The target is a Nannocystis protein containing an antitoxin Xre/MbcA/ParS toxin-binding domain, and the sequence used may cover just one domain. The binder, an antibody Fv, was modelled against a mostly helical site where hydrophobic side chains lie beside several glutamines.

Target sequence: MMENLEDHYAGDAAWNAFAPLFRGQLADYASAEQLKQLLGGDEELADVVYGSVGDSALQWVIQPIPALSGLSPVQCLASDKTRNRLREMLLRMPR

Starting Fv: VH: EVQLVESGGGLVQPGGSLRLSCAASGFTVSDYQMTWVRQAPGKGLEWIGYISIGSSVTYYASWAKSRSTISRDTSKNTVYLQMGSLRAEDMAVYYCARTGKNLPGVMDAWGQGTTVTVSS VL: AIRMTQSPSSFSASTGDRVTITCQASESINNLLSWYQQKPGKAPKLLIYYVNNLHSGVPSRFSGSGSGTDFTLTISSLQPEDFATYYCAQMDVTSNLGHVFGGGTKVEIK

In silico complex, binder last:
């Protein structure tokens, strides 16, 4: 049974300190515009995603992920609860 | 209230062109992906193309790419479709649609459509 | 590019019937699949997004399910206002995030 990561979300302050560290990551990604559009036009999130998973980002954001309780990253954008789940997963990813 | 109103349809000759407008109210068009879809008489829905969120980047179906242009005028809160080299198969109702915010792939608002007739 | 095949293309049903409409993808797809309702002379209207989420204001008699290549729209008890044509649609990541529609399923009154 997978844990609900949104209940452990570190908060928007933590995200806002974390996400800018990835600024400019999309510069070398051939599919950068497609990734941004898939993520609702959110360039900051796209930078974090590409910086976290690399060239597989377009496929990764549409795949069901156990840590997201079977949602894909794209599906998580639909509500604040699931958005926080996605953000917390990204905050926890090994670097 | 979210509303999309298409206009600019009518009778055109083969080889001619069309310029359709989609006037939006209740939201800012540049904050959304805006899509054109058409439907020939008695047929299904067919995607034409879209203009991206916050930029002028456009994407088209392969059949539409060489003769279609989608653009946005943010001062008029309006999206346009221009299409040249019209043929009989271009006779259709043309719809504009808004992709929902944070809902990629989901067209949550549609206009009523404008009809383009191509003389045979 | 991904092709979407709807079945049946049309059928007749009575008020109160349980109706199931199928949409099949030519290859395994993402869960960005939506269902639209269109009445004659009207624009399509969003019913369900991301397989099984009801759009605001859509009656609970509508439901969606599926994964991979096979997706269904179910109307648990058909009402007079439900006689319409239904389309599935999905965003095709392999085709510059274009939209692919199924051919439609017309639900007619018996």
């Amino acid at each position: 049974m997978m844990e609900n990561l949104e209940d452990h979300y570190a908060g928007d302050a933590a995200w806002n300190a974390f996400a800018p560290l990835f600024r400019g990551q999309l510069a070398d990604y051939a599919s950068a515009e497609q990734l941004k559009q898939l993520l609702g036009g959110d360039e900051e999130l796209a930078d974090v995603v590409y910086g976290s998973v690399g060239d597989s980002a377009l496929q990764w954001v549409i795949q069901p992920i156990p840590a997201l309780s079977g949602l894909s990253p794209v599906q998580c954008l639909a509500s604040d609860k699931t958005r926080n789940r996605l953000r917390e997963m990204l905050l926890r990813m090994p670097r | 209230e979210v509303q999309l109103v298409e206009s600019g349809g009518g009778l055109v000759q083969p080889g001619g062109s069309l310029r359709l407008s989609c006037a939006a109210s209740g939201f800012t068009v540049s904050d959304y992906q805006m899509t054109w879809v058409r439907q020939a008489p008695g047929k299904g829905l067919e995607w034409i193309g879209y203009i991206s969120i916050g930029s002028s980047v456009t994407y088209y179906a392969s059949w539409a790419k060489s003769r279609s242009t989608i653009s946005r005028d943010t001062s008029k809160n309006t999206v346009y479709l221009q299409m040249g080299s019209l043929r009989a198969e271009d006779m259709a109702v043309y719809y504009c649609a808004r992709t929902g915010k944070n809902l990629p792939g989901v067209m949550d608002a549609w206009g009523q459509g404008t009809t383009v007739t191509v003389s045979s | 590019a991904i092709r979407m095949t709807q079945s049946p293309s049309s059928f007749s049903a009575s008020t109160g019937d349980r109706v199931t409409i199928t949409c099949q993808a030519s290859e395994s797809i993402n869960n960005l699949l939506s269902w639209y309702q269109q009445k004659p002379g009207k624009a399509p209207k969003l019913l369900i997004y991301y397989v099984n989420n009801l759009h605001s204001g859509v009656p609970s008699r509508f439901s969606g399910s599926g994964s991979g290549t096979d997706f269904t729209l179910t109307i648990s008890s058909l009402q007079p206002e439900d006689f319409a044509t239904y389309y599935c649609a999905q965003m095709d990541v392999t085709s510059n995030l274009g939209h692919v529609f199924g051919g439609g399923t017309k639900v007619e009154i018996k």

All structures, and all reported gains and losses, are computational estimates rather than measurements. Numbering runs sequentially along each chain and follows no antibody scheme.

At the start, CDR-H2 met target Glu33, Gln37 and Gly40, while CDR-H3 covered target Leu38, Val74, Leu77 and Ala78. The VL loops reached target Gln34, Leu38, Leu58, Ile62, Val74 and Gln75. Each design was made from, and compared with, the best so far, called the template.

## Design 1: VH I53Y

The interface after VH I53Y was predicted to be far less stable. In CDR-H2, Ile53 had rested against target Gly40 and hydrogen-bonded through its backbone to target Gln37. The variant could not be placed reliably, perhaps because the ring fitted poorly against the target's loop.

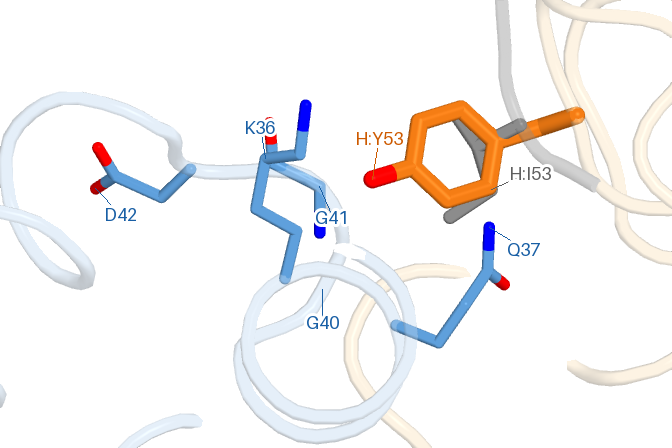
VH I53Y near target Gln37, Gly40 and Gly41, with the old side chain gray, the new one orange and target residues blue. The close-ups each come from a single predicted structure, whose polar contacts are dashed; a bond that most other predictions lack is treated as absent in the text.

## Design 2: VH S52M

With VH S52M, predicted binding was much looser. Ser52 of CDR-H2 had sat against target Gln37, possibly leaving little room for methionine, and no dependable binding mode emerged.

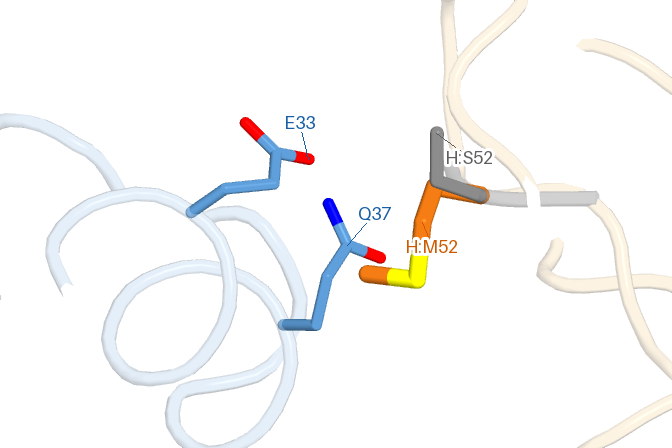
VH S52M laid onto the template's pose, beside target Glu33 and Gln37.

## Design 3: VL N31Y/Y50M

The VL N31Y/Y50M variant was expected to bind far more weakly than the template. Asn31 in CDR-L1 had only grazed target Pro64 and Gln75, while Tyr50 in CDR-L2 had leaned on that glutamine. The new complex was uncertain, and neither mutation could be blamed alone.

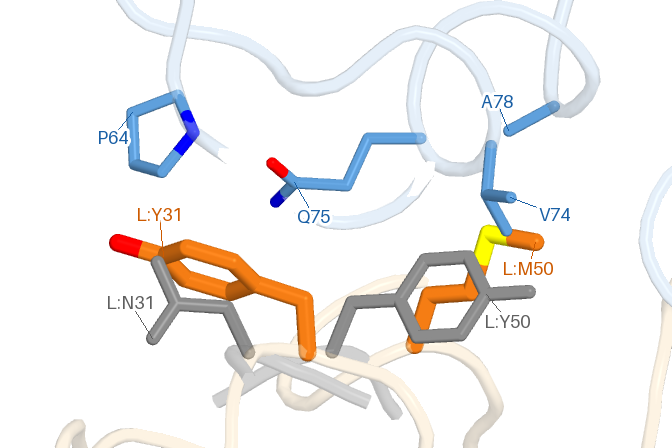
VL N31Y/Y50M with target Pro64, Val74, Gln75 and Ala78.

## Design 4: VH P104M/VL N30V

When VH P104M/VL N30V was introduced, the computed complex was much weaker and poorly defined. Pro104 in CDR-H3 had contacted target Leu38 and Val74, and Asn30 in CDR-L1 had touched target Ile62. Losing proline's rigidity may have unsettled its loop, but that mutation was not isolated.

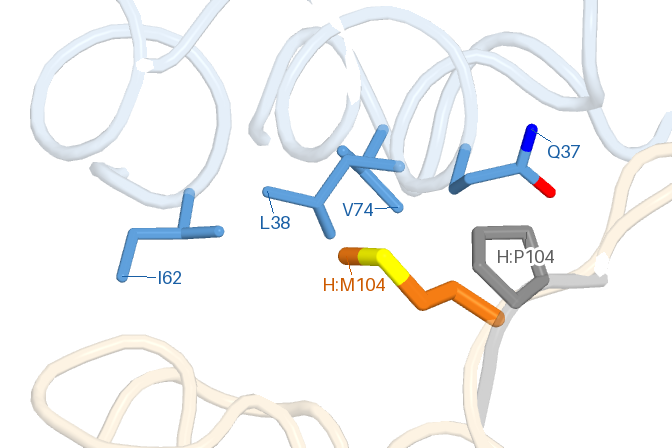
VH P104M overlaid on the template's pose, near target Leu38, Ile62 and Val74.

## Design 5: VH S52T/VL Y50D

Modelled with the target, VH S52T/VL Y50D seemed a far weaker binder. It added a methyl group where VH Ser52 had met target Gln37, and replaced the VL Tyr50 ring on target Gln75 with a short acid. Either could explain why no convincing pose remained.

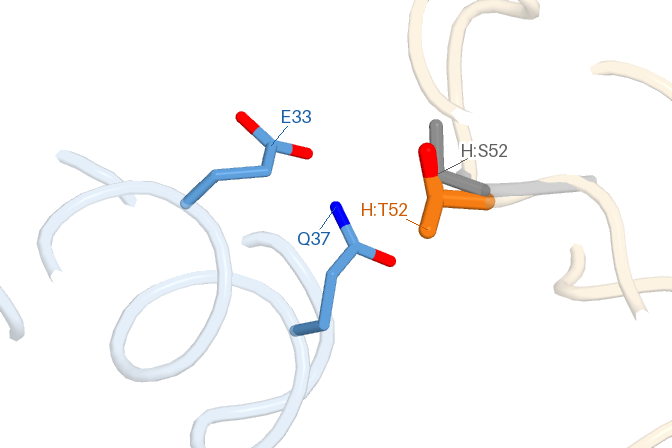
VH S52T superimposed on the template's pose, with target Glu33 and Gln37.

## Design 6: VH I53S/P104Y

Mutated by VH I53S/P104Y, the Fv was predicted to bind much less strongly. Serine shortened the side chain that had met target Gly40, while tyrosine added bulk where proline had fitted against target Leu38 and Val74. The Fv's placement became doubtful, and the two effects could not be separated.

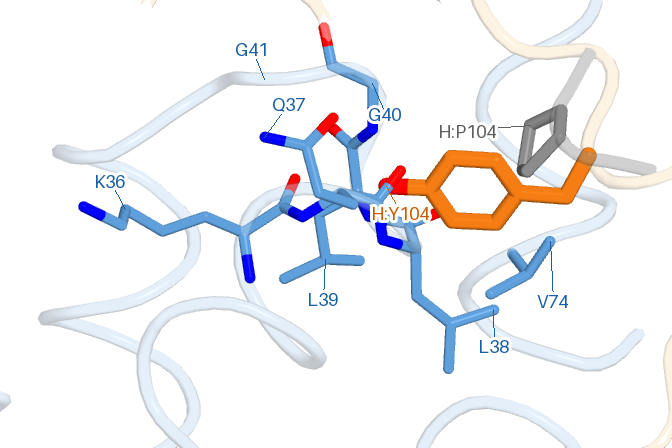
VH P104Y laid onto the template's pose, near target Gln37, Leu38 and Val74.

## Design 7: VL V93P

After VL V93P, the modelled interface was far less stable. Val93 in CDR-L3 had packed against target Leu58 and Ile62. Proline is also nonpolar, but it restricts the backbone and lacks an amide hydrogen, so a distorted loop may explain the uncertain complex.

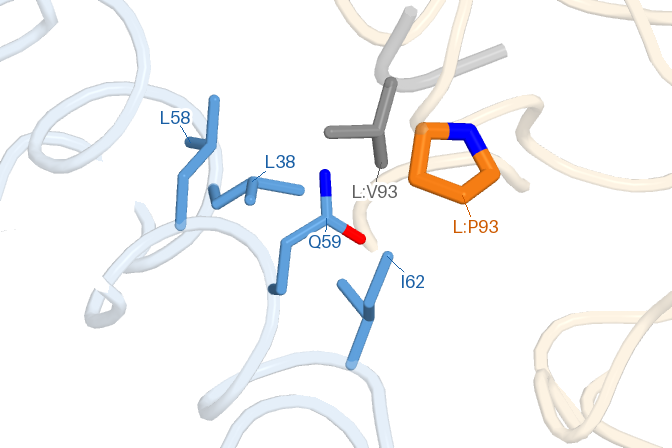
VL V93P with target Leu38, Leu58, Gln59 and Ile62.

## Design 8: VH Q33R/G100R

For VH Q33R/G100R, computed binding was much looser. Neither Gln33 in CDR-H1 nor Gly100 in CDR-H3 had consistently touched the target, so direct contacts did not explain the loss of a reliable pose. Two large cationic side chains may have disturbed the loops themselves.

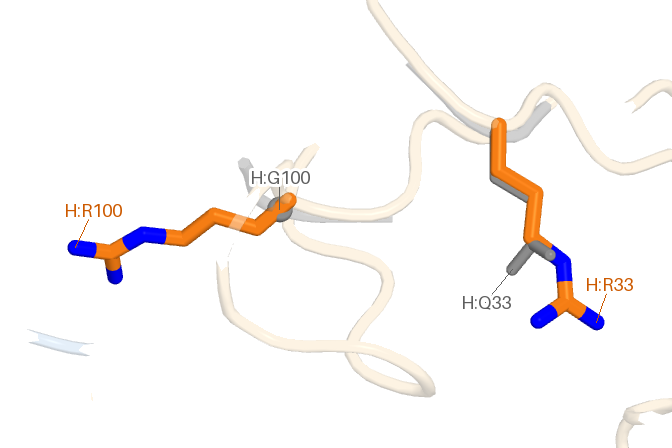
VH Q33R/G100R, with no target residue close enough to draw.

## Design 9: VH S52R

The VH S52R variant was expected to bind far more weakly than the template. As with methionine, a long side chain in place of the serine beside target Gln37 left no credible arrangement, again suggesting limited space.

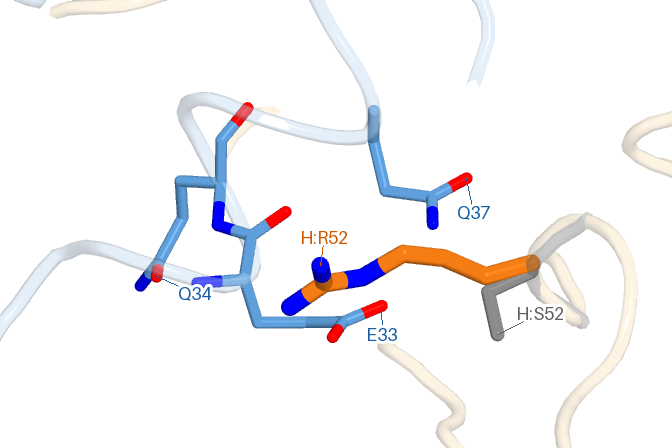
VH S52R overlaid on the template's pose, with target Glu33, Gln34 and Gln37.

## Design 10: VH I53E

Introducing VH I53E made the predicted complex much weaker. The isoleucine's contacts with target Gln37 and Gly40 gave way to an unresolved interface. Since neutral tyrosine had also fared badly, losing isoleucine's branched, nonpolar shape seemed a likelier cause than charge alone.

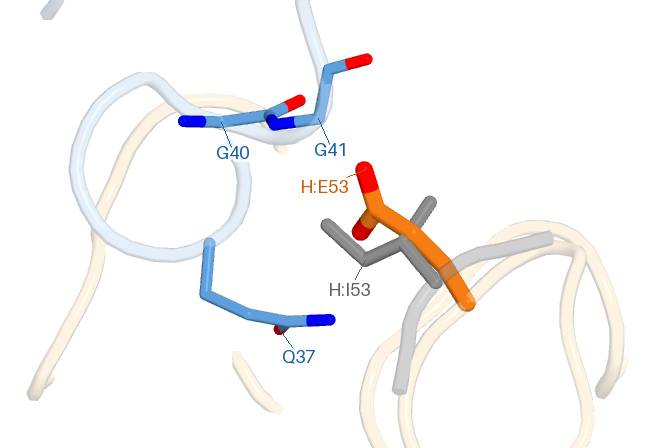
VH I53E beside target Gln37, Gly40 and Gly41.

## Design 11: VL L97N

Modelled in complex, VL L97N seemed a stronger binder, and it became the template. Leu97 in CDR-L3 had simply packed against target Gln34 and Leu38. Asparagine stayed against Gln34 and hydrogen-bonded to both its backbone and side chain, plausibly a better match for that polar residue.

Nearby, VL Val93 gained a backbone hydrogen bond to target Gln34 but lost touch with target Leu58, and VL Met91 came against target Leu38.

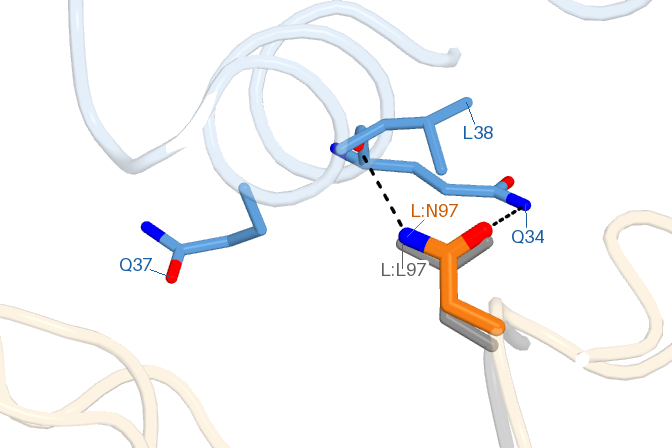
VL L97N with target Gln34, Gln37 and Leu38.

## Design 12: VL M91L

With VL M91L added, the Fv was predicted to bind more strongly, and the mutation joined VL L97N in the template. Met91 in CDR-L3 had rested on target Leu38, which the new leucine only brushed. The contacts did not explain the gain, though a less flexible side chain may have suited the loop.

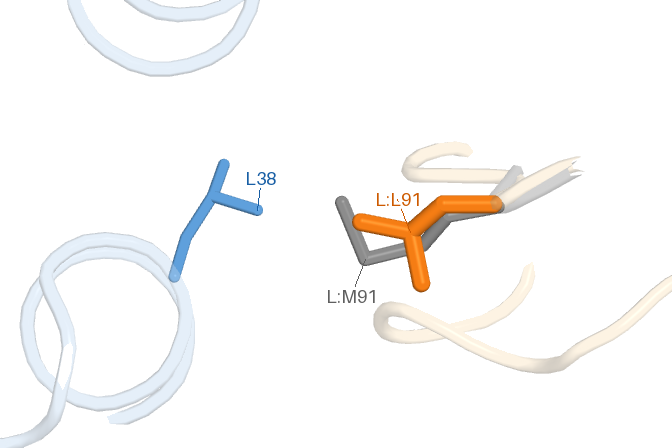
VL M91L beside target Leu38.

## Design 13: VL N97L

The interface after VL N97L was computed to be far less stable. By now Asn97 lay against target Gln34 and Leu38, and the restored leucine kept both contacts. However, the asparagine's hydrogen bonds to Gln34 vanished, as did the one from the VL Val93 backbone. This reversal pointed to the polar network as the source of asparagine's advantage.

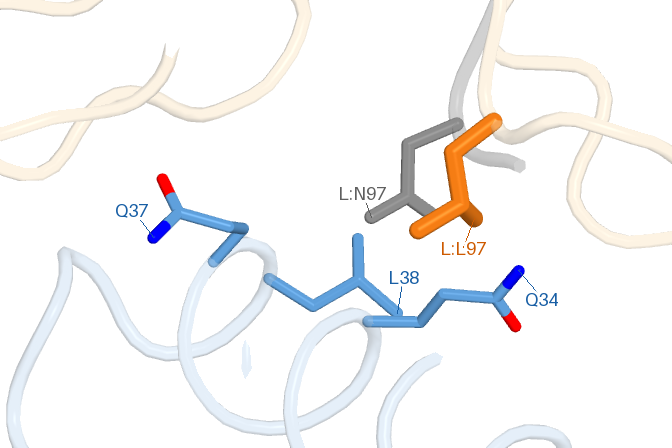
VL N97L with target Gln34, Gln37 and Leu38.

## Design 14: VL N97S

As for VL N97S, predicted binding was much looser, with no trustworthy pose. Serine can form hydrogen bonds, but its short hydroxyl side chain probably could not engage both parts of target Gln34 as the amide had. Polarity alone seemed insufficient.

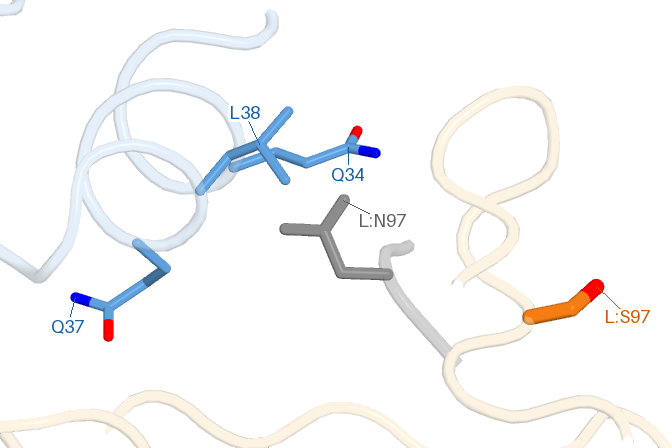
VL N97S laid onto the template's pose, near target Gln34, Gln37 and Leu38.

## Design 15: VH S55F/V57A

The VH S55F/V57A variant was expected to bind far more weakly. In the template's CDR-H2, Ser55 hydrogen-bonded to target Glu33 and Val57 lay against the same residue. The Fv now sat differently, and neither replacement kept a consistent target contact.

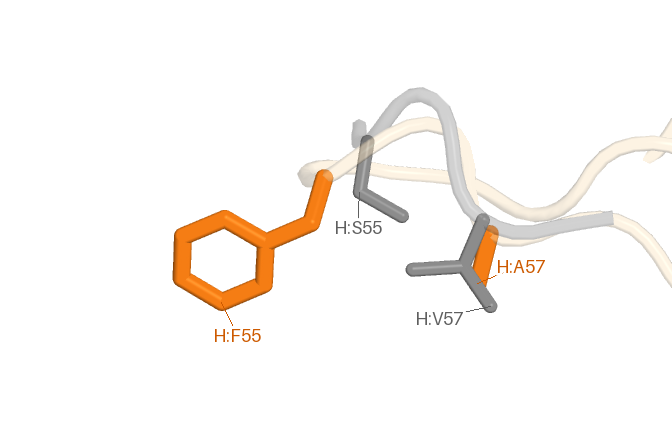
VH S55F/V57A with the old binder laid onto the new pose and no target residue near enough to draw.

## Design 16: VH I53H/V57K

When VH I53H/V57K was introduced, the modelled complex was much weaker. VH Ile53 had engaged target Gln37 and Gly40, and VH Val57 had met target Glu33. Lysine could in principle pair with that glutamate, but no reliable pose emerged. Given the earlier losses at VH position 53, histidine might have sufficed to cause the drop, leaving lysine's effect unknown.

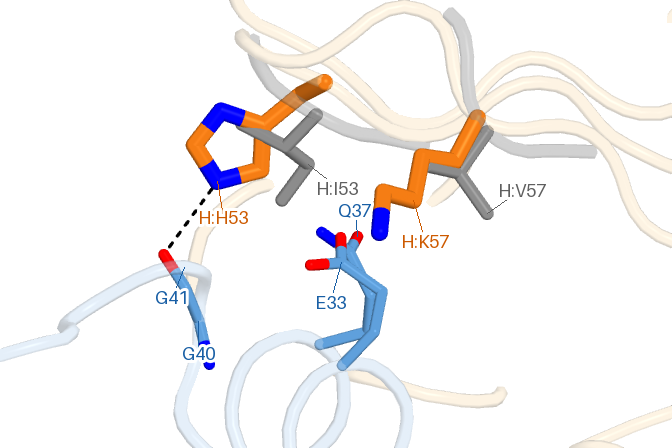
VH I53H/V57K with target Glu33, Gln37, Gly40 and Gly41.

## Design 17: VH S55L

As modelled, VH S55L seemed a far weaker binder. The serine's hydrogen bond to target Glu33 disappeared, and the Fv shifted so that leucine met target Pro66. Together with design 15, this suggested that the small hydroxyl side chain helped hold CDR-H2 in place.

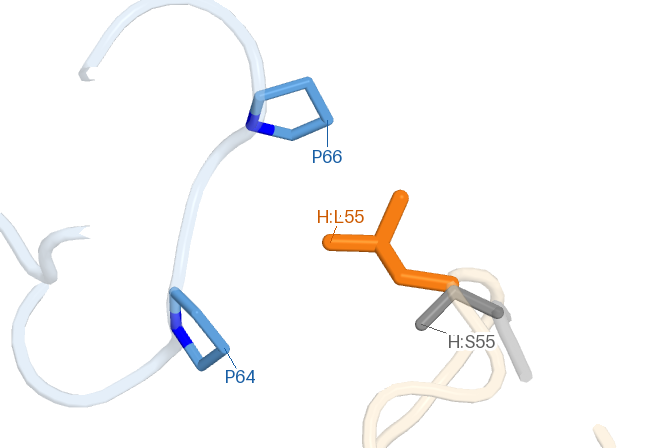
VH S55L with the old binder laid onto the new pose, near target Pro64 and Pro66.

## Design 18: VH S56D/VL I29V

Mutated by VH S56D/VL I29V, the Fv was predicted to bind more strongly, and both mutations were kept. Neither position, in CDR-H2 and CDR-L1 respectively, held a steady target contact before or after. Elsewhere, VL Leu91 settled against target Leu38 and VL Val93 regained target Leu58. The benefit was plausibly indirect and could not be assigned to either mutation.

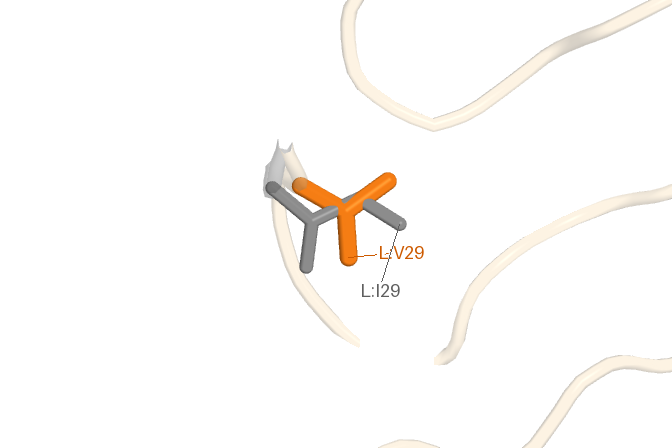
VL I29V, with no target residue close enough to draw.

## The resulting Fv

Design 18 was the best overall, carrying VH S56D and VL I29V/M91L/L97N. It was predicted to bind far better than the starting Fv, with a confidently modelled interface.

Final Fv: VH: EVQLVESGGGLVQPGGSLRLSCAASGFTVSDYQMTWVRQAPGKGLEWIGYISIGSDVTYYASWAKSRSTISRDTSKNTVYLQMGSLRAEDMAVYYCARTGKNLPGVMDAWGQGTTVTVSS VL: AIRMTQSPSSFSASTGDRVTITCQASESVNNLLSWYQQKPGKAPKLLIYYVNNLHSGVPSRFSGSGSGTDFTLTISSLQPEDFATYYCAQLDVTSNNGHVFGGGTKVEIK

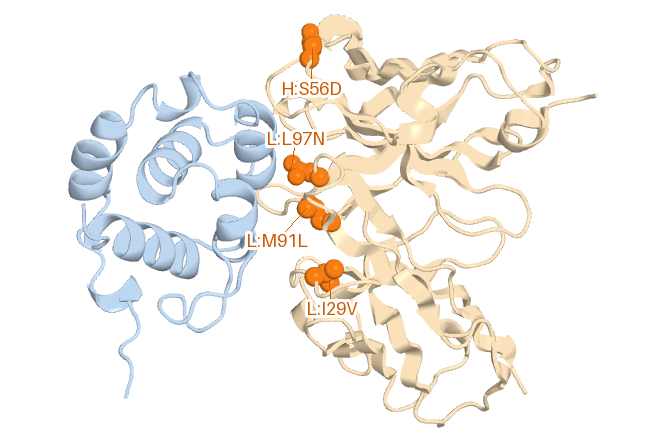
The whole final complex, with the target pale blue, the binder pale orange and side chains that differ from the start as orange spheres.

## What the target wants

The predictions favored hydrogen-bonding partners along the target helix bearing Glu33, Gln34 and Gln37. That meant asparagine at VL 97 for Gln34, serine at VH 55 for Glu33, and a small serine at VH 52 followed by isoleucine at VH 53 beside Gln37. VH Val57 and Tyr59 added packing against target Glu33.

Over the target's hydrophobic patch, the favored design used compact nonpolar side chains: VL Val93 on Leu38, Leu58 and Ile62, VL Leu91 on Leu38, and VH Pro104 on Leu38, Val74 and Leu77. VH Val57 and Pro104, and VL Asn30 and Tyr50, were changed only in double mutants, so their individual needs remained uncertain. The contacts from VH Tyr59, Asn102 and Leu103 and VL Leu32 went untested.

The predictions disfavored long side chains at VH 52, tyrosine or glutamate at VH 53, bulky hydrophobic residues at VH 55, proline at VL 93, leucine or serine at VL 97, and paired arginines at VH 33 and 100. They favored preserving the CDR-H2 contacts, pairing target Gln34 with an amide, and making modest substitutions around the contact residues.